Reading the interface between an antibody Fv and TonB

The surface this antibody Fv covers is a stretch of beta strands with a neighbouring helix and loops, partly hydrophobic and partly positively charged. It belongs to the energy transducer TonB from Hymenobacter, possibly a single domain of that protein. All structures and binding effects here are predicted by computer, and none is measured in a laboratory.

Target sequence: MPVYKDGGGEGLMRFIAANTRYPAGHHESGKVFISFVITETGKVTAVYLQRGLGKPFDEEAVRVVKLLGDFTPYVERGIPSKISYTVPVFFPPKRK

Starting Fv: VH: DVQLQESGPSLVKPSQTLSLTCSVTGDSITNDVWSWIRKFPGNRLEYMGYVYLLNQTVYNPSLKSRISITRDTSKNQYYLDLNSVTTEDTATYYCANDVNFYWGQGTLVTVSA VL: DIVLTQSPATLSVTPGNSVSLSCRASQSVGKLLHWYQQKSHESPRLLIKYASTLESGIPSRFRGRGRGTRFRLSINSVETEDFGMYFCQQDSDEPDTFGGGTKLEIK

HC and LC mark the binder's heavy and light chains, each numbered sequentially, and residues without a chain label belong to the target. Each mutant is made from, and compared with, the working design: the best so far, beginning with the starting Fv.

1. What happens with Y to W at HC position 52 and D to N at LC position 96? Result: this is a much poorer predicted binder. In the working design, HC Y52 in CDR-H2 rests against M13 and P88, while LC D96 in CDR-L3 only grazes K31. The mutant cannot be placed reliably on the target. A bulkier ring or a lost charge could be responsible, but the pair does not tell us which.

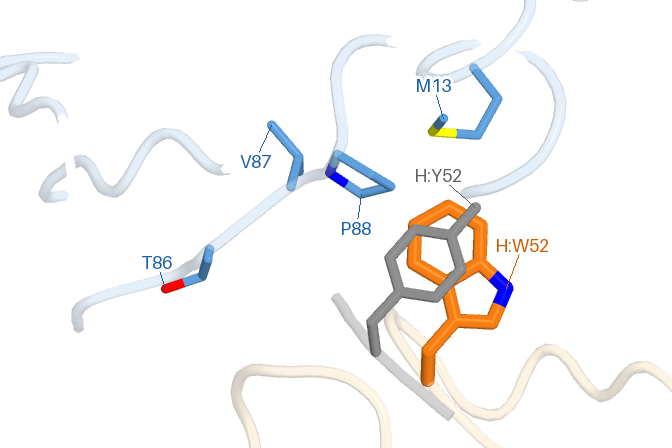
HC Y to W at position 52 is shown with M13, V87 and P88, with the old side chain gray, the new one orange and target residues blue. Here and below, any dashes link polar atoms that lie close in one sampled model; some don't hold up in repeat predictions, and the text doesn't count them.

2. How does E to I at LC position 94 fare on its own? Result: predicted binding is poorer. The CDR-L3 glutamate forms salt bridges with K31 and K94 and lies against F90. The mutant has no dependable bound structure, but isoleucine cannot pair with lysine, so the missing charge is a likely cause.

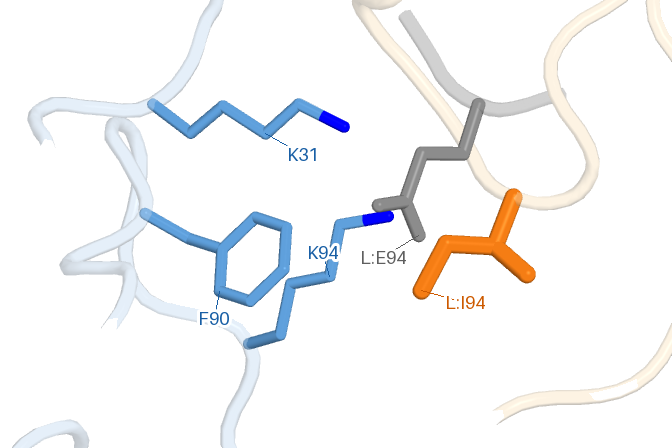
LC E to I at position 94 is shown with K31, F90 and K94.

3. What about T to H at HC position 30, with Q to S at HC position 56? Result: the mutant is about as good a predicted binder, and the working design stays. In CDR-H1, histidine keeps threonine's contacts with I83 and Y85 and its hydrogen bond to the S84 backbone, and also reaches M1. In CDR-H2, serine retains little of glutamine's contact with G9. Gains and losses elsewhere may roughly cancel.

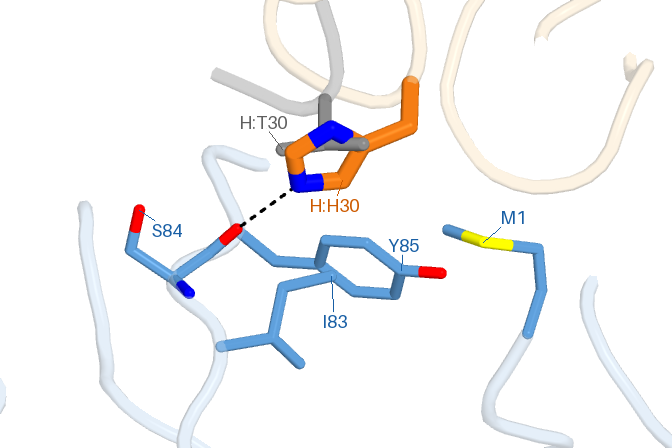
HC T to H at position 30 is shown with M1, I83, S84 and Y85.

4. Suppose we combine L to F at HC position 53 with E to D at LC position 94? Result: we get a poorer predicted binder. HC L53 sits among L12, F36, Y85 and V87, and phenylalanine adds F71 to these. The shorter LC aspartate still pairs with K94 but loses K31 and F90, and HC T30 loses its bond to S84. Reach may matter as well as charge, though neither mutation is isolated.

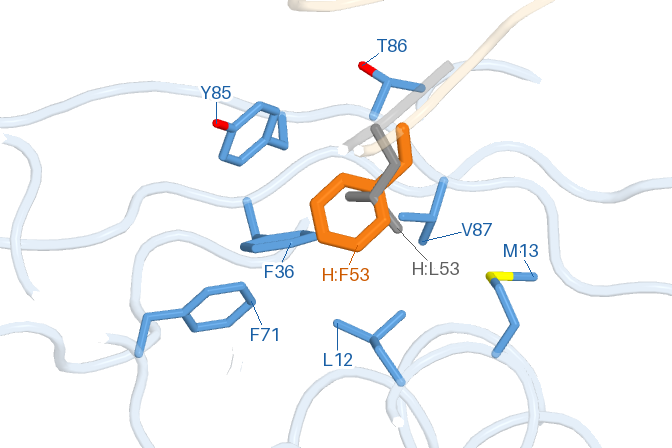
HC L to F at position 53 is shown with L12, F36, F71, Y85 and V87.

5. How does CDR-H2 respond to Y to W at HC position 50 and Y to N at HC position 52? Result: the prediction is for poorer binding. HC Y50 only skirts K31, P88 and F90, whereas HC Y52 leans on M13 and P88. With no trustworthy model of the mutant complex, we can only suspect that asparagine covers this nonpolar patch badly, or that tryptophan crowds it.

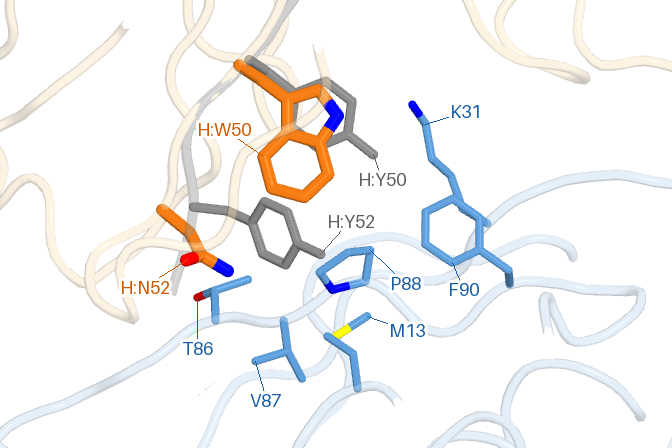
HC Y to W at position 50 and Y to N at position 52 are shown with M13, K31, P88 and F90.

6. What follows from D to L at HC position 98 and D to I at LC position 91? Result: the mutant is a poorer predicted binder. Both aspartates engage R51, HC D98 in CDR-H3 through a backbone hydrogen bond and LC D91 in CDR-L3 through a salt bridge. The mutant's placement is uncertain, but removing negative charge around an arginine is a plausible cost.

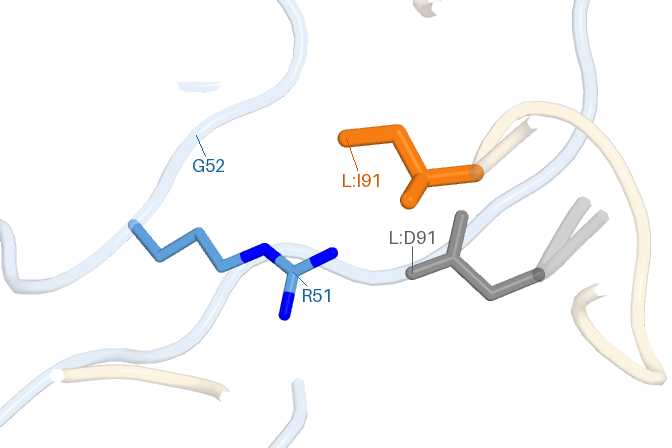
LC D to I at position 91 is shown with R51 and G52.

7. What if T to A at HC position 30 accompanies L to F at HC position 53? Result: binding is predicted to be poorer. Both original residues touch Y85, and the threonine also bonds to the S84 backbone. No clear binding arrangement emerges. Alanine lacks a hydroxyl and phenylalanine needs more room, so either could be at fault.

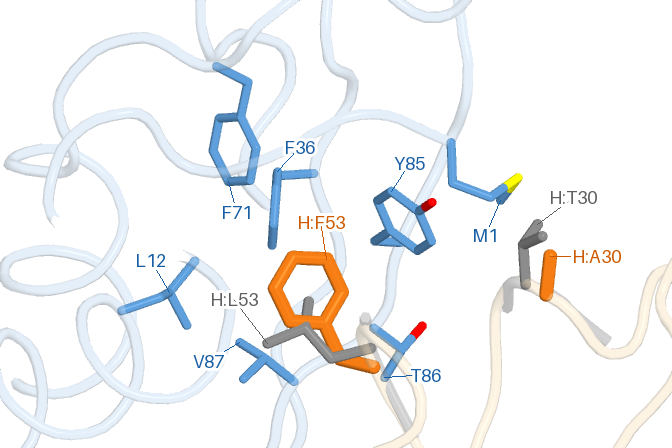
HC T to A at position 30 and L to F at position 53 are shown with L12, F36, Y85 and V87.

8. Where does E to F at LC position 94 take us? Result: to a much poorer predicted binder. A ring might in principle stack with F90, but it gives up the salt bridges to K31 and K94, and the mutant finds no convincing position. Together with isoleucine, this suggests that hydrophobic contact cannot replace charge here.

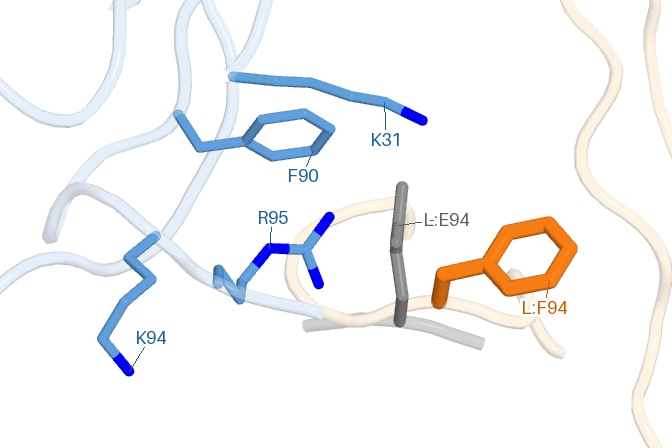
LC E to F at position 94 is shown with K31, F90 and K94.

9. What does N to S at HC position 31 do? Result: it gives a much better predicted binder, which becomes the working design. In CDR-H1, asparagine only brushes S84, Y85 and T86, whereas the serine residue hydrogen-bonds to T86 through its backbone. The backbone bond from HC D32 to T86 disappears, as does the bond from LC H34 to R51. The smaller residue may let the loop settle against the strand, although the contacts hardly explain so large a gain.

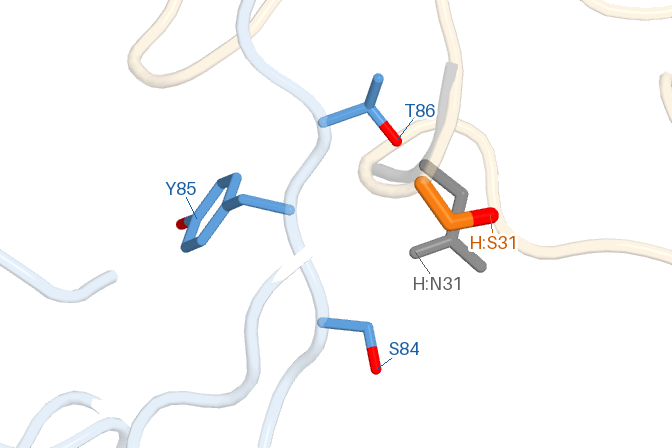
HC N to S at position 31 is shown with S84, Y85 and T86.

10. And T to I at HC position 30? Result: this mutant is a much poorer predicted binder. Threonine now bonds to the backbones of S84 and T86 and touches Y85. Isoleucine lies against M1, I83 and Y85 but makes neither bond. Since histidine kept the S84 bond in a tolerated mutant, hydrogen bonding seems more valuable here than added hydrophobic surface.

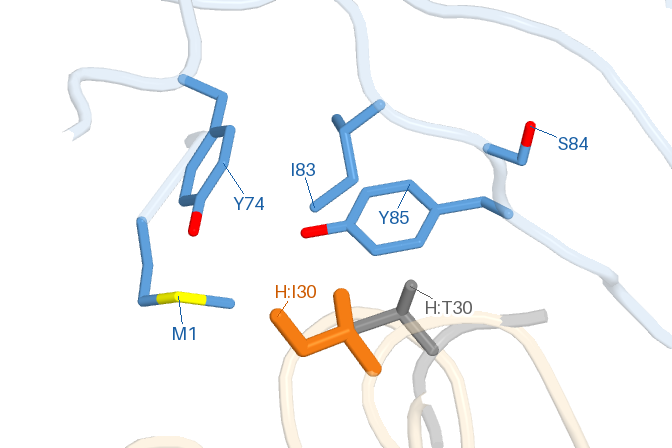
HC T to I at position 30 is shown with M1, I83, S84 and Y85.

11. How do Q to P at HC position 56 and F to L at HC position 101 act together? Result: predicted binding is much poorer. Proline loses glutamine's hold on G9, and leucine scarcely reaches R51, which the CDR-H3 phenylalanine lies against. HC L53 also lets go of M13 and F36, and HC L54 of G9. Proline may distort CDR-H2, but the loss of the ring beside R51 could matter too.

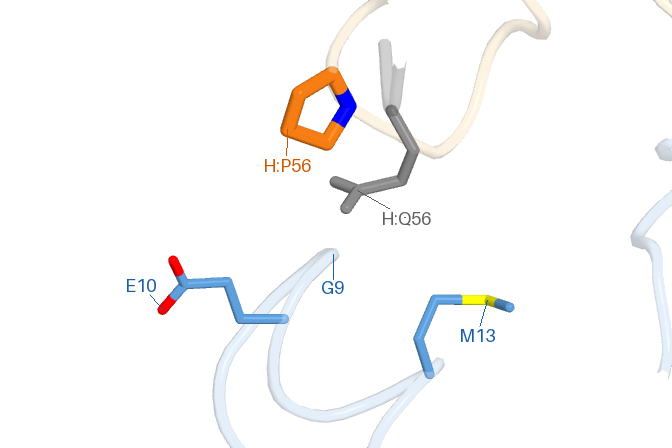
HC Q to P at position 56 is shown with G9, E10 and M13.

12. What comes of T to N at HC position 30 with D to L at LC position 91? Result: a much poorer predicted binder. The original residues hold separate sites, threonine at S84 to T86 and aspartate at R51. The new complex is too uncertain to read. Leucine cannot form the salt bridge, though asparagine may share the blame.

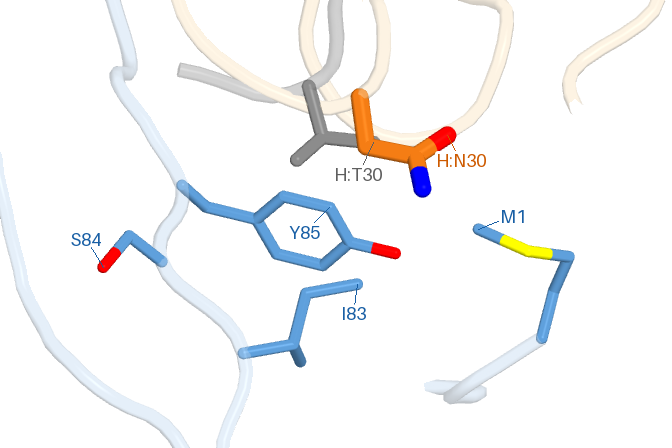
HC T to N at position 30 is shown with M1, I83, S84 and Y85.

13. How about T to D at HC position 30 and S to G at LC position 92? Result: the pair makes a much poorer predicted binder. LC S92 in CDR-L3 bonds to the backbones of S29 and G30, much as HC T30 does at S84 and T86. No reliable complex is predicted. Glycine removes a hydroxyl and may loosen its loop, while aspartate puts a charge near I83 and Y85, so both are suspects.

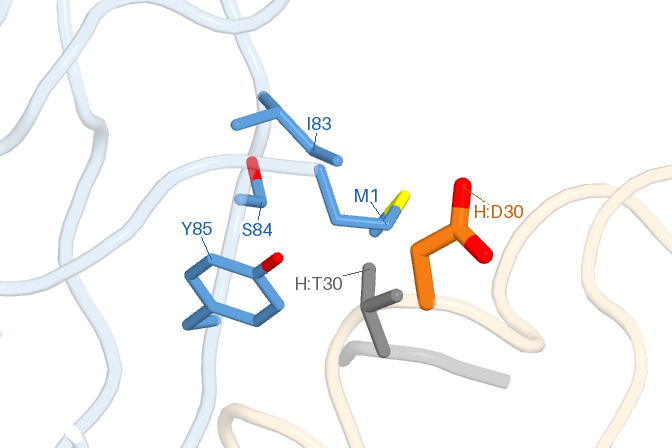
HC T to D at position 30 is shown with M1, I83, S84 and Y85.

14. What is the effect of V to T at HC position 99? Result: predicted binding is essentially unchanged, so valine stays. The similarly shaped threonine keeps the CDR-H3 contacts with F33 and Q50, touches R51 and adds a hydrogen bond to Q50. That bond may only repay the cost of taking a hydroxyl out of water.

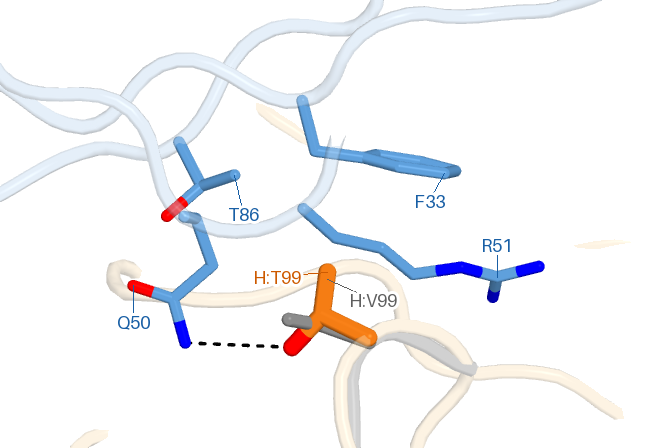
HC V to T at position 99 is shown with F33, Q50 and R51.

15. What happens when L to V at LC position 32 joins D to E at LC position 91? Result: the mutant is a better predicted binder, and both mutations enter the working design. In CDR-L1, valine keeps only a trace of leucine's contact with the target's L53. The longer glutamate retains the R51 salt bridge and adds one to K31. Across the interface, HC S31 and HC D32 gain bonds to T86, while HC T30 loses its bonds to the strand. Bridging both positive residues is an attractive explanation, but valine's share is unknown.

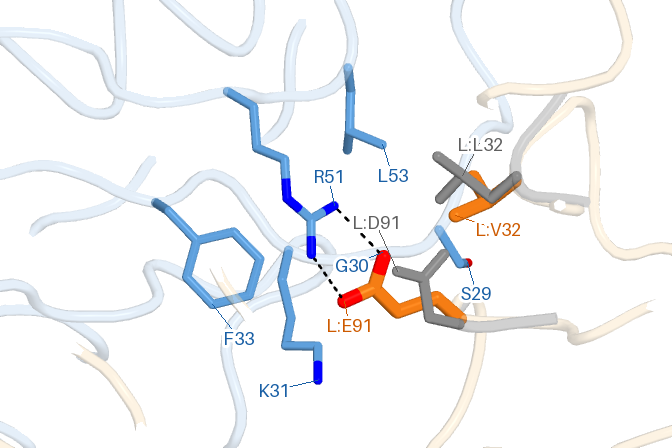
LC D to E at position 91 and L to V at position 32 are shown with S29, K31, R51 and L53.

16. What do L to F at HC position 53 and E to Y at LC position 91 produce? Result: binding is predicted to be much poorer. The leucine nestles among L12, M13, Y85 and V87, and the glutamate bridges K31 and R51. The mutant's binding mode is unresolved. Tyrosine removes the charge, and every mutant with HC F53 has fallen behind, though always with another mutation present.

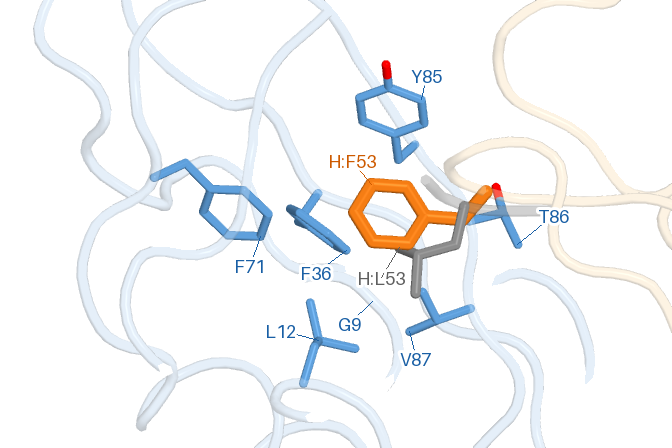
HC L to F at position 53 is shown with L12, F36, Y85 and V87.

17. How does V to F at LC position 32 compare? Result: it is a poorer predicted binder. Valine lightly touches S29 and L53 on the target, and phenylalanine makes firmer contact with L53. The contacts do not explain the decline, though a ring may be too bulky for this spot.

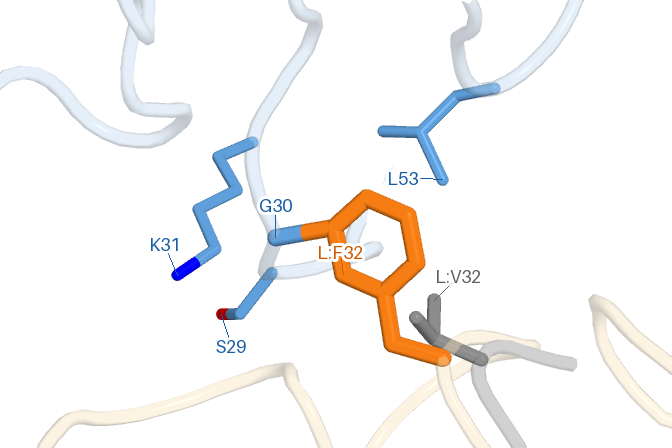
LC V to F at position 32 is shown with S29, G30, K31 and L53.

18. What about D to S at HC position 32 with Y to F at HC position 52? Result: we have a better predicted binder, and both mutations are kept. Serine gives up aspartate's hydrogen bond to T86, while phenylalanine covers M13 and P88 as tyrosine does. HC T30 regains S84 and Y85, and HC L53 regains F36, though HC S31 loses its bond to the T86 backbone. Shedding a charge or a hydroxyl may ease the fit, but the credit cannot be divided.

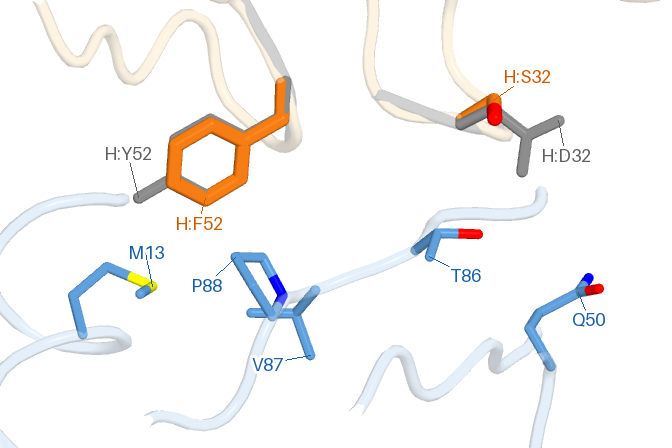
HC D to S at position 32 and Y to F at position 52 are shown with M13, T86 and P88.

This last mutant is the best design overall, a much better predicted binder than the starting Fv, with a confidently modelled interface. It carries HC S31, S32 and F52, and LC V32 and E91.

Final Fv: VH: DVQLQESGPSLVKPSQTLSLTCSVTGDSITSSVWSWIRKFPGNRLEYMGYVFLLNQTVYNPSLKSRISITRDTSKNQYYLDLNSVTTEDTATYYCANDVNFYWGQGTLVTVSA VL: DIVLTQSPATLSVTPGNSVSLSCRASQSVGKVLHWYQQKSHESPRLLIKYASTLESGIPSRFRGRGRGTRFRLSINSVETEDFGMYFCQQESDEPDTFGGGTKLEIK

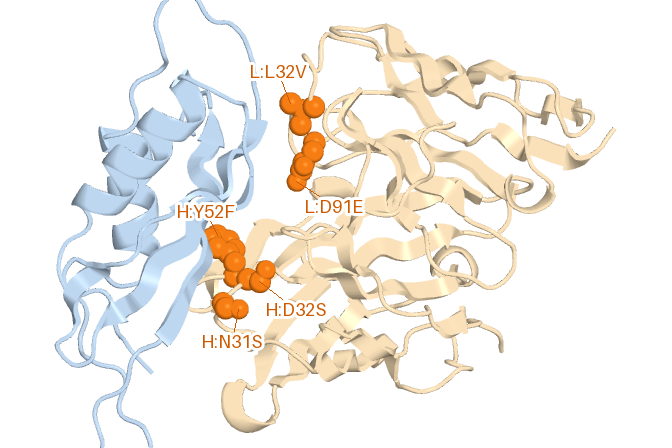
The whole final complex is shown with the target pale blue, the binder pale orange and the side chains that differ from the start as orange spheres.

So what does this target want from a binder? Along the strand from S84 to T86, the predictions favor small hydroxyl-bearing residues: threonine at HC 30 and, most clearly, serine at HC 31. Over the hydrophobic patch of L12, M13, F36, Y85 and P88, they favor phenylalanine at HC 52 and leucines at HC 53 and 54. On the charged side, they favor glutamates at LC 91 and 94, long enough to link K31 with R51 and K94. The best model also keeps HC F101 and LC Y50 against R51, HC V99 beside F33, and LC S92 bonded to the backbone at S29 and G30.

The predictions argue against replacing those glutamates with hydrophobic residues, and against isoleucine at HC 30 or phenylalanine at LC 32. Larger side chains at HC 52 and 53 and proline at HC 56 also look unfavorable, though that evidence comes only from paired mutations.